The DUF7660 domain-containing protein from Thalassospira posed a problem of mixed chemistry: a largely helical site where small and greasy side chains lay among acidic ones. A binder had to cover the nonpolar surface without stranding the neighbouring charges away from water. All structures and binding effects described here were computed, not measured.

Target sequence: MGEDELQELAKVITCKEDFIAFLGHLIADGRETPDKWENANALSYIDGMRGYLMDTKEEDSENRSINWPRLAGVMLAARVYE

Starting binder, a 117-residue nanobody: QVQLQESGGGLVQAGGSLRLSCKASGIPFISNVMTWYRQAPGKERELVALINPSGNTGTVDSVKGRFTISRDNVQNTVYLEMNNLKPEDTAVYYCNAFDVSDIRPYWGQGTQVTVSS

Structure prediction before any mutation:
């Protein structure tokens, strides 16, 4: 899996099914090229997400369009879902 | 088992058009990302275009506006329509399917596209 492919795939997500497909590609990338993953465990990955969001700026329309409560709910569920 | 069969390659003059097809079997096609790659002699394989389950597409800058990827979920087929072809588009074009249930990619054998000036 190439970085170009992940970036292009990320840009075109519009629904849950697209996002699930993206997650599959992301997992495969972690398995195929673990050397490229600096944050390869769950807590360091979450901390990477937090740090990136703190350091980057969204437009107001982008910030309002994200369903942050739903995203938080999925992340909470992922701690225990098998 | 999983099979991807590309077709539609050939020799065409610069400025011409071709349509590539890739028929997929043995994979749950509708939930997969389908991708076209190409590899020119002596170069690394490169992304050309991709299409996700909802039908949204991404294309690389070098072919944007000239190539269009599409899918037919009834026929389990992905297409690459190539217009205004240039000699630098000469390559073997590969179809790729990513099966989210296996979390692994599958590749076709490729089809040759040759653009003469």
């Amino acid at each position: 899996m190439g970085e170009d492919e992940l970036q292009e795939l990320a840009k075109v997500i519009t629904c849950k099914e697209d996002f699930i497909a993206f997650l599959g590609h992301l997992i495969a990338d972690g398995r195929e090229t673990p050397d490229k993953w600096e944050n390869a465990n769950a807590l360091s990955y979450i901390d990477g997400m937090r740090g990136y969001l703190m350091d980057t700026k969204e437009e107001d329309s982008e910030n309002r369009s994200i369903n942050w409560p739903r995203l938080a709910g999925v992340m909470l569920a992922a701690r225990v879902y098998e | 088992q999983v099979q991807l069969q590309e077709s539609g390659g050939g020799l065409v003059q610069a400025g011409g058009s071709l349509r590539l097809s890739c028929k997929a079997s043995g994979i749950p096609f509708i939930s997969n990302v389908m991708t076209w790659y190409r590899q020119a002699p002596g170069k690394e394989r490169e992304l050309v275009a991709l299409i996700n389950p909802s039908g949204n597409t991404g294309t690389v800058d070098s072919v944007k506006g000239r190539f269009t990827i599409s899918r037919d979920n009834v026929q389990n087929t992905v297409y690459l329509e190539m217009n205004n072809l240039k000699p630098e588009d000469t390559a073997v074009y590969y179809c790729n399917a990513f099966d989210v249930s296996d979390i692994r990619p599958y590749w076709g054998q490729g089809t040759q596209v040759t653009v003469s000036s």

Numbering runs sequentially along each chain, without an antibody scheme. Each candidate was built on the reference, the best design up to that point.

For the variant with Val33 to Thr in the binder's CDR1 and Asn52 to Phe in CDR2, predicted affinity held steady. Thr33 added a hydrogen bond to the target's His25 but left Leu9. Phe52 spread across target residues Leu9, Val12, Ile13, Asp18 and Ala21, giving up asparagine's hydrogen bonds to Asp18 and the Val12 backbone. Gains and losses may have cancelled, and neither swap was kept.

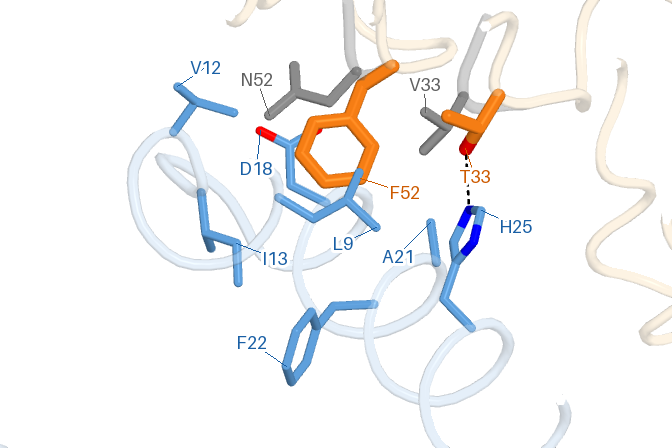
Asn52 to Phe and Val33 to Thr near the target's Leu9, Val12 and His25, with old side chains gray, new ones orange and target residues blue. Here and below, any dashes link polar atoms that lie close in one sampled model; the description keeps to bonds found in a majority of the models.

Carrying Pro105 to Lys in CDR3, the binder formed a stronger predicted interaction than the reference. Proline had only grazed the target's Glu32, whereas lysine lay against Met1 and formed a salt bridge with Glu5. A long, positive side chain plausibly suited these acidic surroundings. This candidate became the reference.

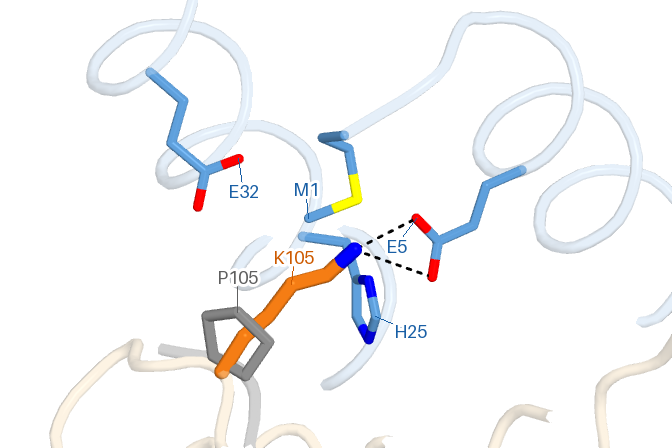
Pro105 to Lys, with the target's Met1, Glu5 and Glu32.

With Asn52 to Tyr and Asn56 to Ser in CDR2, modelled binding was stronger. Tyr52 covered the same patch as phenylalanine had and also hydrogen-bonded to the backbone of the target's Leu9. Ser56 kept a bond to the Val12 backbone but lost the one to Thr14. Combining ring packing with a polar anchor probably helped, although the swaps were not separated. Both were carried forward.

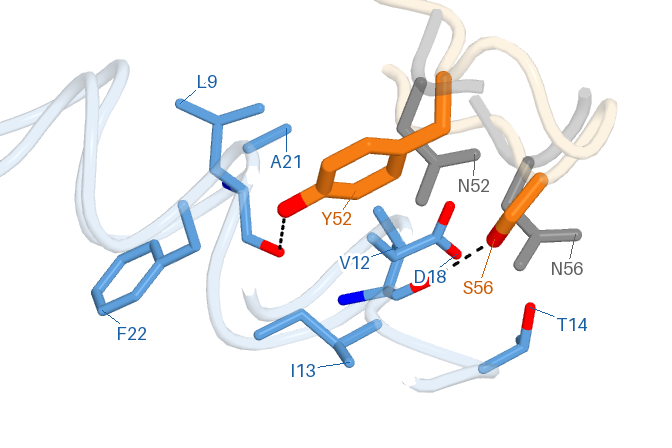
Asn52 to Tyr and Asn56 to Ser, with the target's Leu9, Val12, Thr14 and Asp18.

The computed verdict on Leu50 to Lys in CDR2 with Phe98 to Ile in CDR3 was far worse, and no reliable binding geometry emerged. Leu50 had rested on the target's Glu8 and Leu9, and Phe98 on Gly24, His25 and Ala28. Burying a charge or removing the broad ring could each have been responsible.

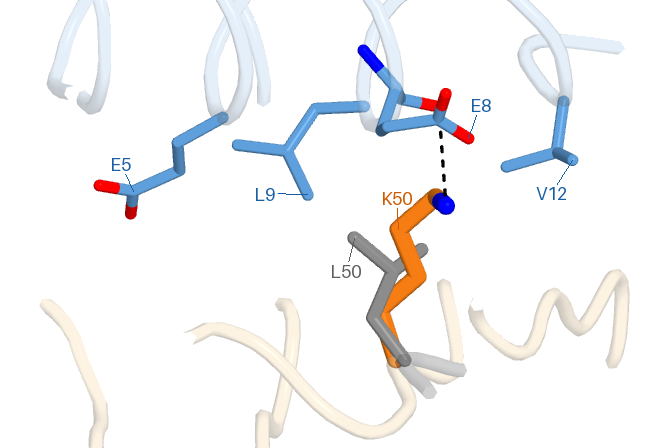
Leu50 to Lys, with the target's Glu5, Glu8, Leu9 and Val12.

For Tyr52 to His alone, predicted affinity declined. Histidine preserved the hydrogen bond to the target's Leu9 backbone but no longer reached Ile13 or Ala21. That bond was evidently not enough without the coverage of the larger ring, so tyrosine stayed.

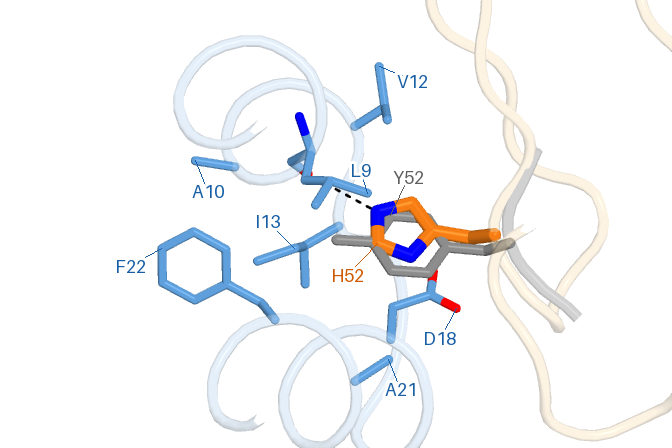
Tyr52 to His, with the target's Leu9, Val12, Ile13 and Ala21.

Carrying Val33 to Tyr, the binder was predicted to interact far more weakly. Valine had touched the target's His25; tyrosine kept that contact, added a hydrogen bond to it and reached Leu9. These contacts did not explain the loss, though the ring may have been too bulky for the position.

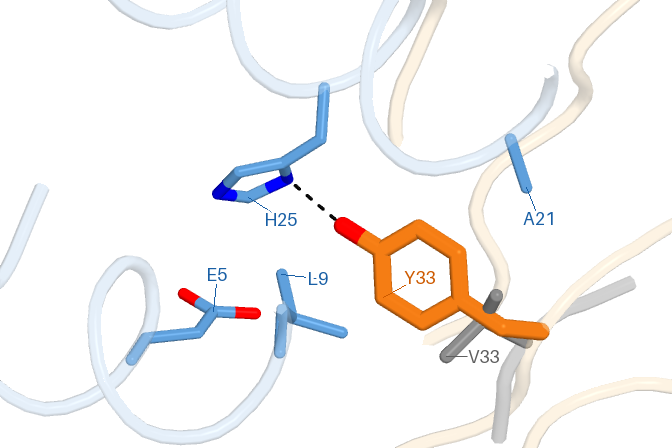
Val33 to Tyr, with the target's Leu9 and His25.

With Tyr52 to Arg and Lys105 to Ser, expected binding was far weaker, and the binder could not be placed with confidence. The swaps put a charge where a ring had covered mostly nonpolar surface, and removed the lysine that had paired with the target's Glu5. Their separate costs were unknown.

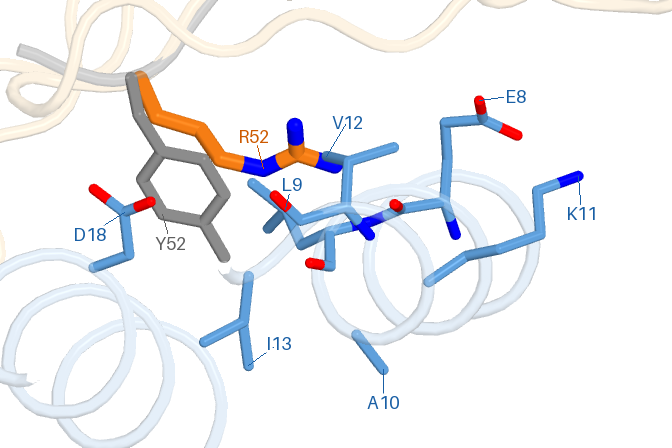
Tyr52 to Arg, overlaid on the earlier design's pose, near the target's Leu9, Val12 and Asp18.

The predicted verdict on Val33 to Thr with Thr57 to Ser in CDR2 was an improvement. Threonine, about the size of valine, kept the packing on the target's His25 and added a hydrogen bond, while position 57 only brushed Val12 before and after. The binder's Ser56 shifted from the Val12 backbone to Thr14 and Asp18, and Lys105 left Glu5 for Glu32. Thr33 offered the more direct explanation, but was not tested alone. Both swaps entered the reference.

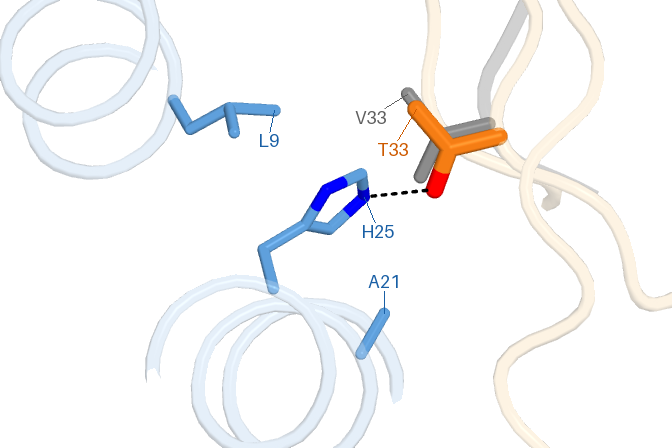
Val33 to Thr, with the target's Leu9, Ala21 and His25.

For Lys105 to Thr, computed affinity was about unchanged. The salt bridge and packing with the target's Glu32 disappeared, and threonine found no lasting partner. That ion pair therefore seemed to contribute little, and the earlier gain may have owed something to removing proline. Lys105 was retained.

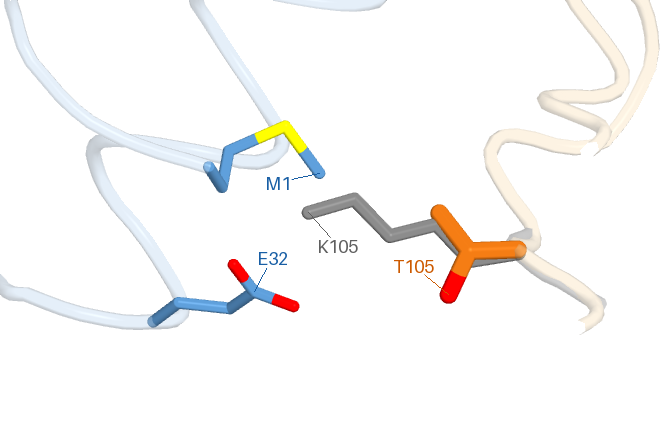
Lys105 to Thr, with the target's Met1 and Glu32.

Carrying Thr59 to Gly in CDR2 and Ile103 to Arg in CDR3, the binder roughly matched the reference in predicted strength. The hydrogen bond from position 59 to the target's Glu8 survived, since it used the binder's backbone. Arg103 lost isoleucine's packing on Gly24, Ile27 and Ala28 and sat near the like charge of Arg31. The contacts did not reveal why this cost so little, and neither swap was adopted.

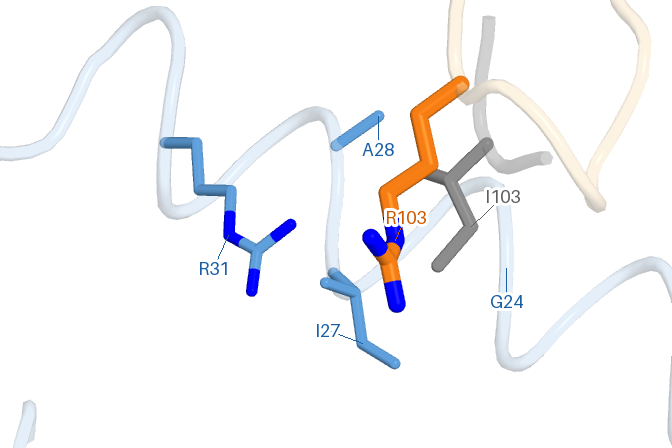
Ile103 to Arg, with the target's Gly24, Ile27, Ala28 and Arg31.

With Ser54 to Arg and Gly58 to Ser in CDR2, modelled binding was about the same. Arg54 traded a hydrogen bond to the target's Asp18 for a salt bridge with Glu17. Ser58 bonded to Glu8 and settled against Val12, both of which glycine had scarcely reached, while Ser56 lost Thr14 and Asp18. This looked like an even exchange of polar partners, and the reference stood.

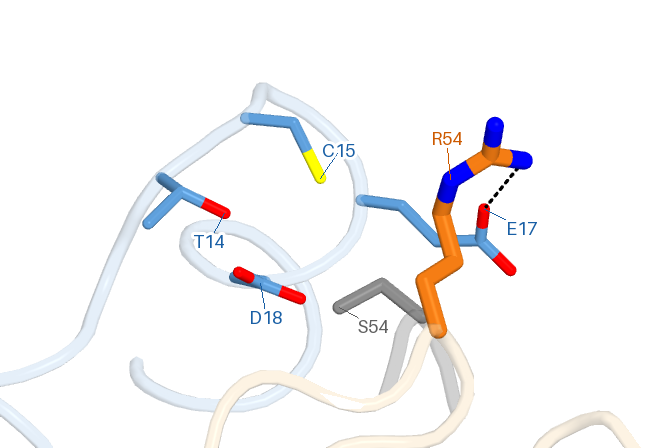
Ser54 to Arg, with the target's Thr14, Glu17 and Asp18.

The computed verdict on Ser56 to Asn with Phe98 to Ser was far worse. Asn56 kept serine's hydrogen bonds to the target's Thr14 and Asp18. Ser98, however, gave up the ring's packing on Gly24, His25 and Ala28, and the binder's Thr33, Ile103 and Lys105 also lost contacts. The missing ring was the likelier cause, as it may have seated its neighbours too.

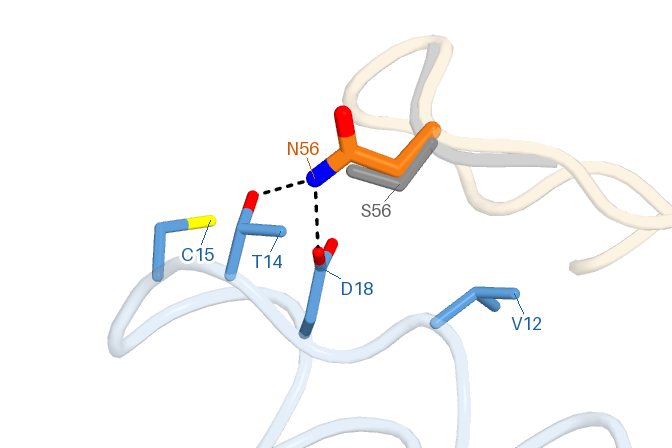
Ser56 to Asn, with the target's Thr14 and Asp18.

For Tyr52 to Trp with Ser56 to Leu, predicted affinity fell sharply, leaving no dependable model of the complex. Tryptophan may have been too large for tyrosine's place, and leucine's side chain could not hydrogen-bond to the target's Thr14 or Asp18. Either could have unsettled CDR2.

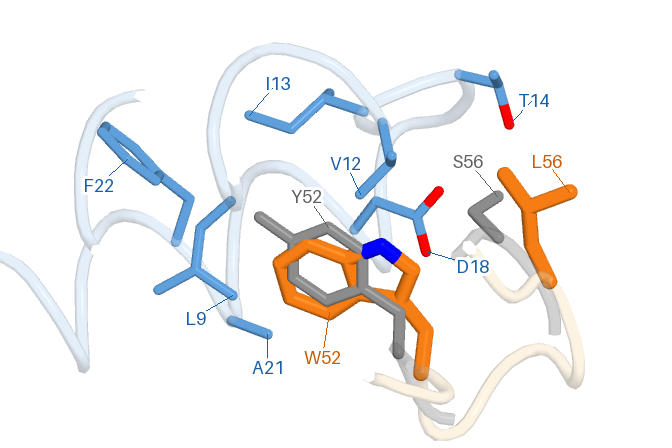
Tyr52 to Trp and Ser56 to Leu, with the target's Leu9, Val12, Thr14 and Asp18.

Carrying Gly58 to Ala and Thr59 to Trp, the binder formed a weaker predicted interaction. Ala58 gained packing on the target's Val12, but Trp59 lost the backbone hydrogen bond to Glu8 and hardly touched it. The binder's Ser56 also let go of Asp18, suggesting that the added bulk had displaced the loop.

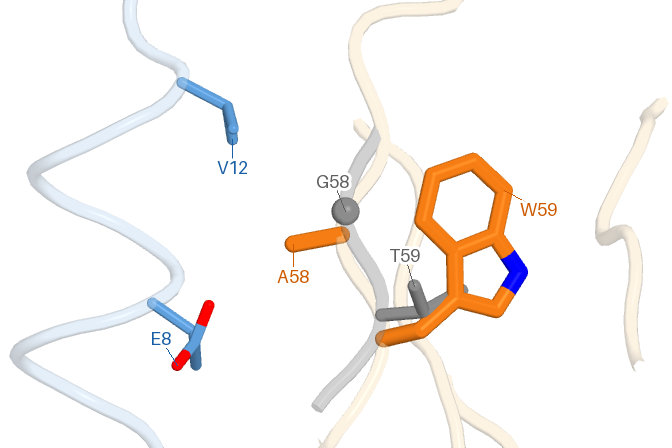
Gly58 to Ala and Thr59 to Trp, with the target's Glu8 and Val12.

With Thr33 to Ala and Tyr52 to Phe, expected binding was far weaker. Both positions kept their packing partners but lost their hydroxyls, and with them the hydrogen bonds to the target's His25 and Leu9 backbone. The binder's Thr59 also lost its bond to Glu8. The hydroxyls probably mattered, though their shares could not be separated.

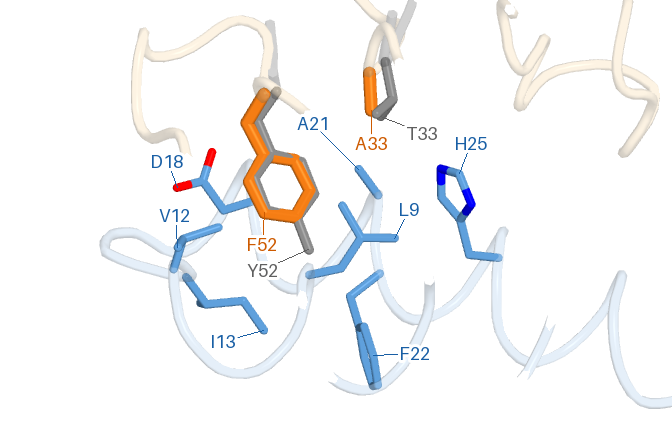
Thr33 to Ala and Tyr52 to Phe, with the target's Leu9, Val12 and His25.

The predicted verdict on Tyr52 to Asp with Gly58 to Pro was far worse, with no credible docked arrangement. Aspartate replaced the ring with a negative charge near the target's Asp18, and proline restricted a previously flexible backbone. Repulsion, lost packing or distortion could each have contributed.

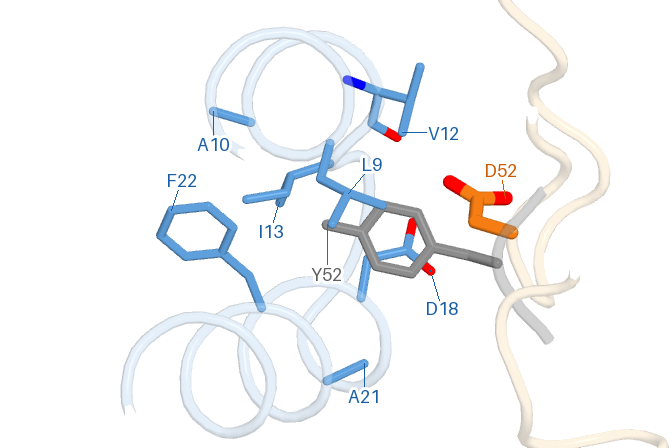
Tyr52 to Asp, with the target's Leu9, Val12, Ile13 and Asp18.

The best design overall carried Val33 to Thr, Asn52 to Tyr, Asn56 to Ser, Thr57 to Ser and Pro105 to Lys. It was predicted to bind far better than the starting nanobody, with moderate confidence in the modelled interface.

Final sequence: QVQLQESGGGLVQAGGSLRLSCKASGIPFISNTMTWYRQAPGKERELVALIYPSGSSGTVDSVKGRFTISRDNVQNTVYLEMNNLKPEDTAVYYCNAFDVSDIRKYWGQGTQVTVSS

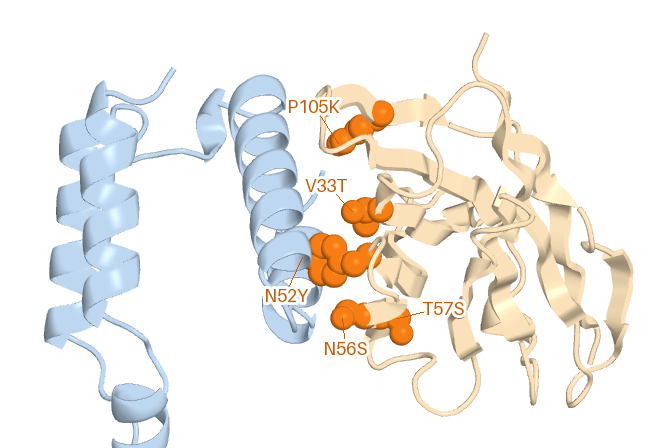
The whole final complex, with the target pale blue, the binder pale orange and side chains that differ from the start as orange spheres.

The predictions favored two aromatic anchors on the binder: Tyr52 over the target's Leu9, Val12, Ile13 and Ala21, with a hydrogen bond to the Leu9 backbone, and Phe98 over Gly24, His25 and Ala28. Around them they favored a compact hydrogen-bonding threonine at 33 facing His25, and a small polar residue at 56 facing Thr14 and Asp18. The binder's Leu50 stayed against Glu8 and Leu9, and its Tyr37 and Thr59 backbone bonded to Glu5 and Glu8, respectively. Positions 54, 103 and 105 appeared more tolerant, although lysine was preferred to proline at 105.

The swaps to avoid on this evidence were histidine at 52 and tyrosine at 33. Judged only from paired swaps, the predictions also disfavored charge at 50 or 52, tryptophan at 52 or 59, a smaller residue at 98, and removing the hydroxyls at 33 and 52 together.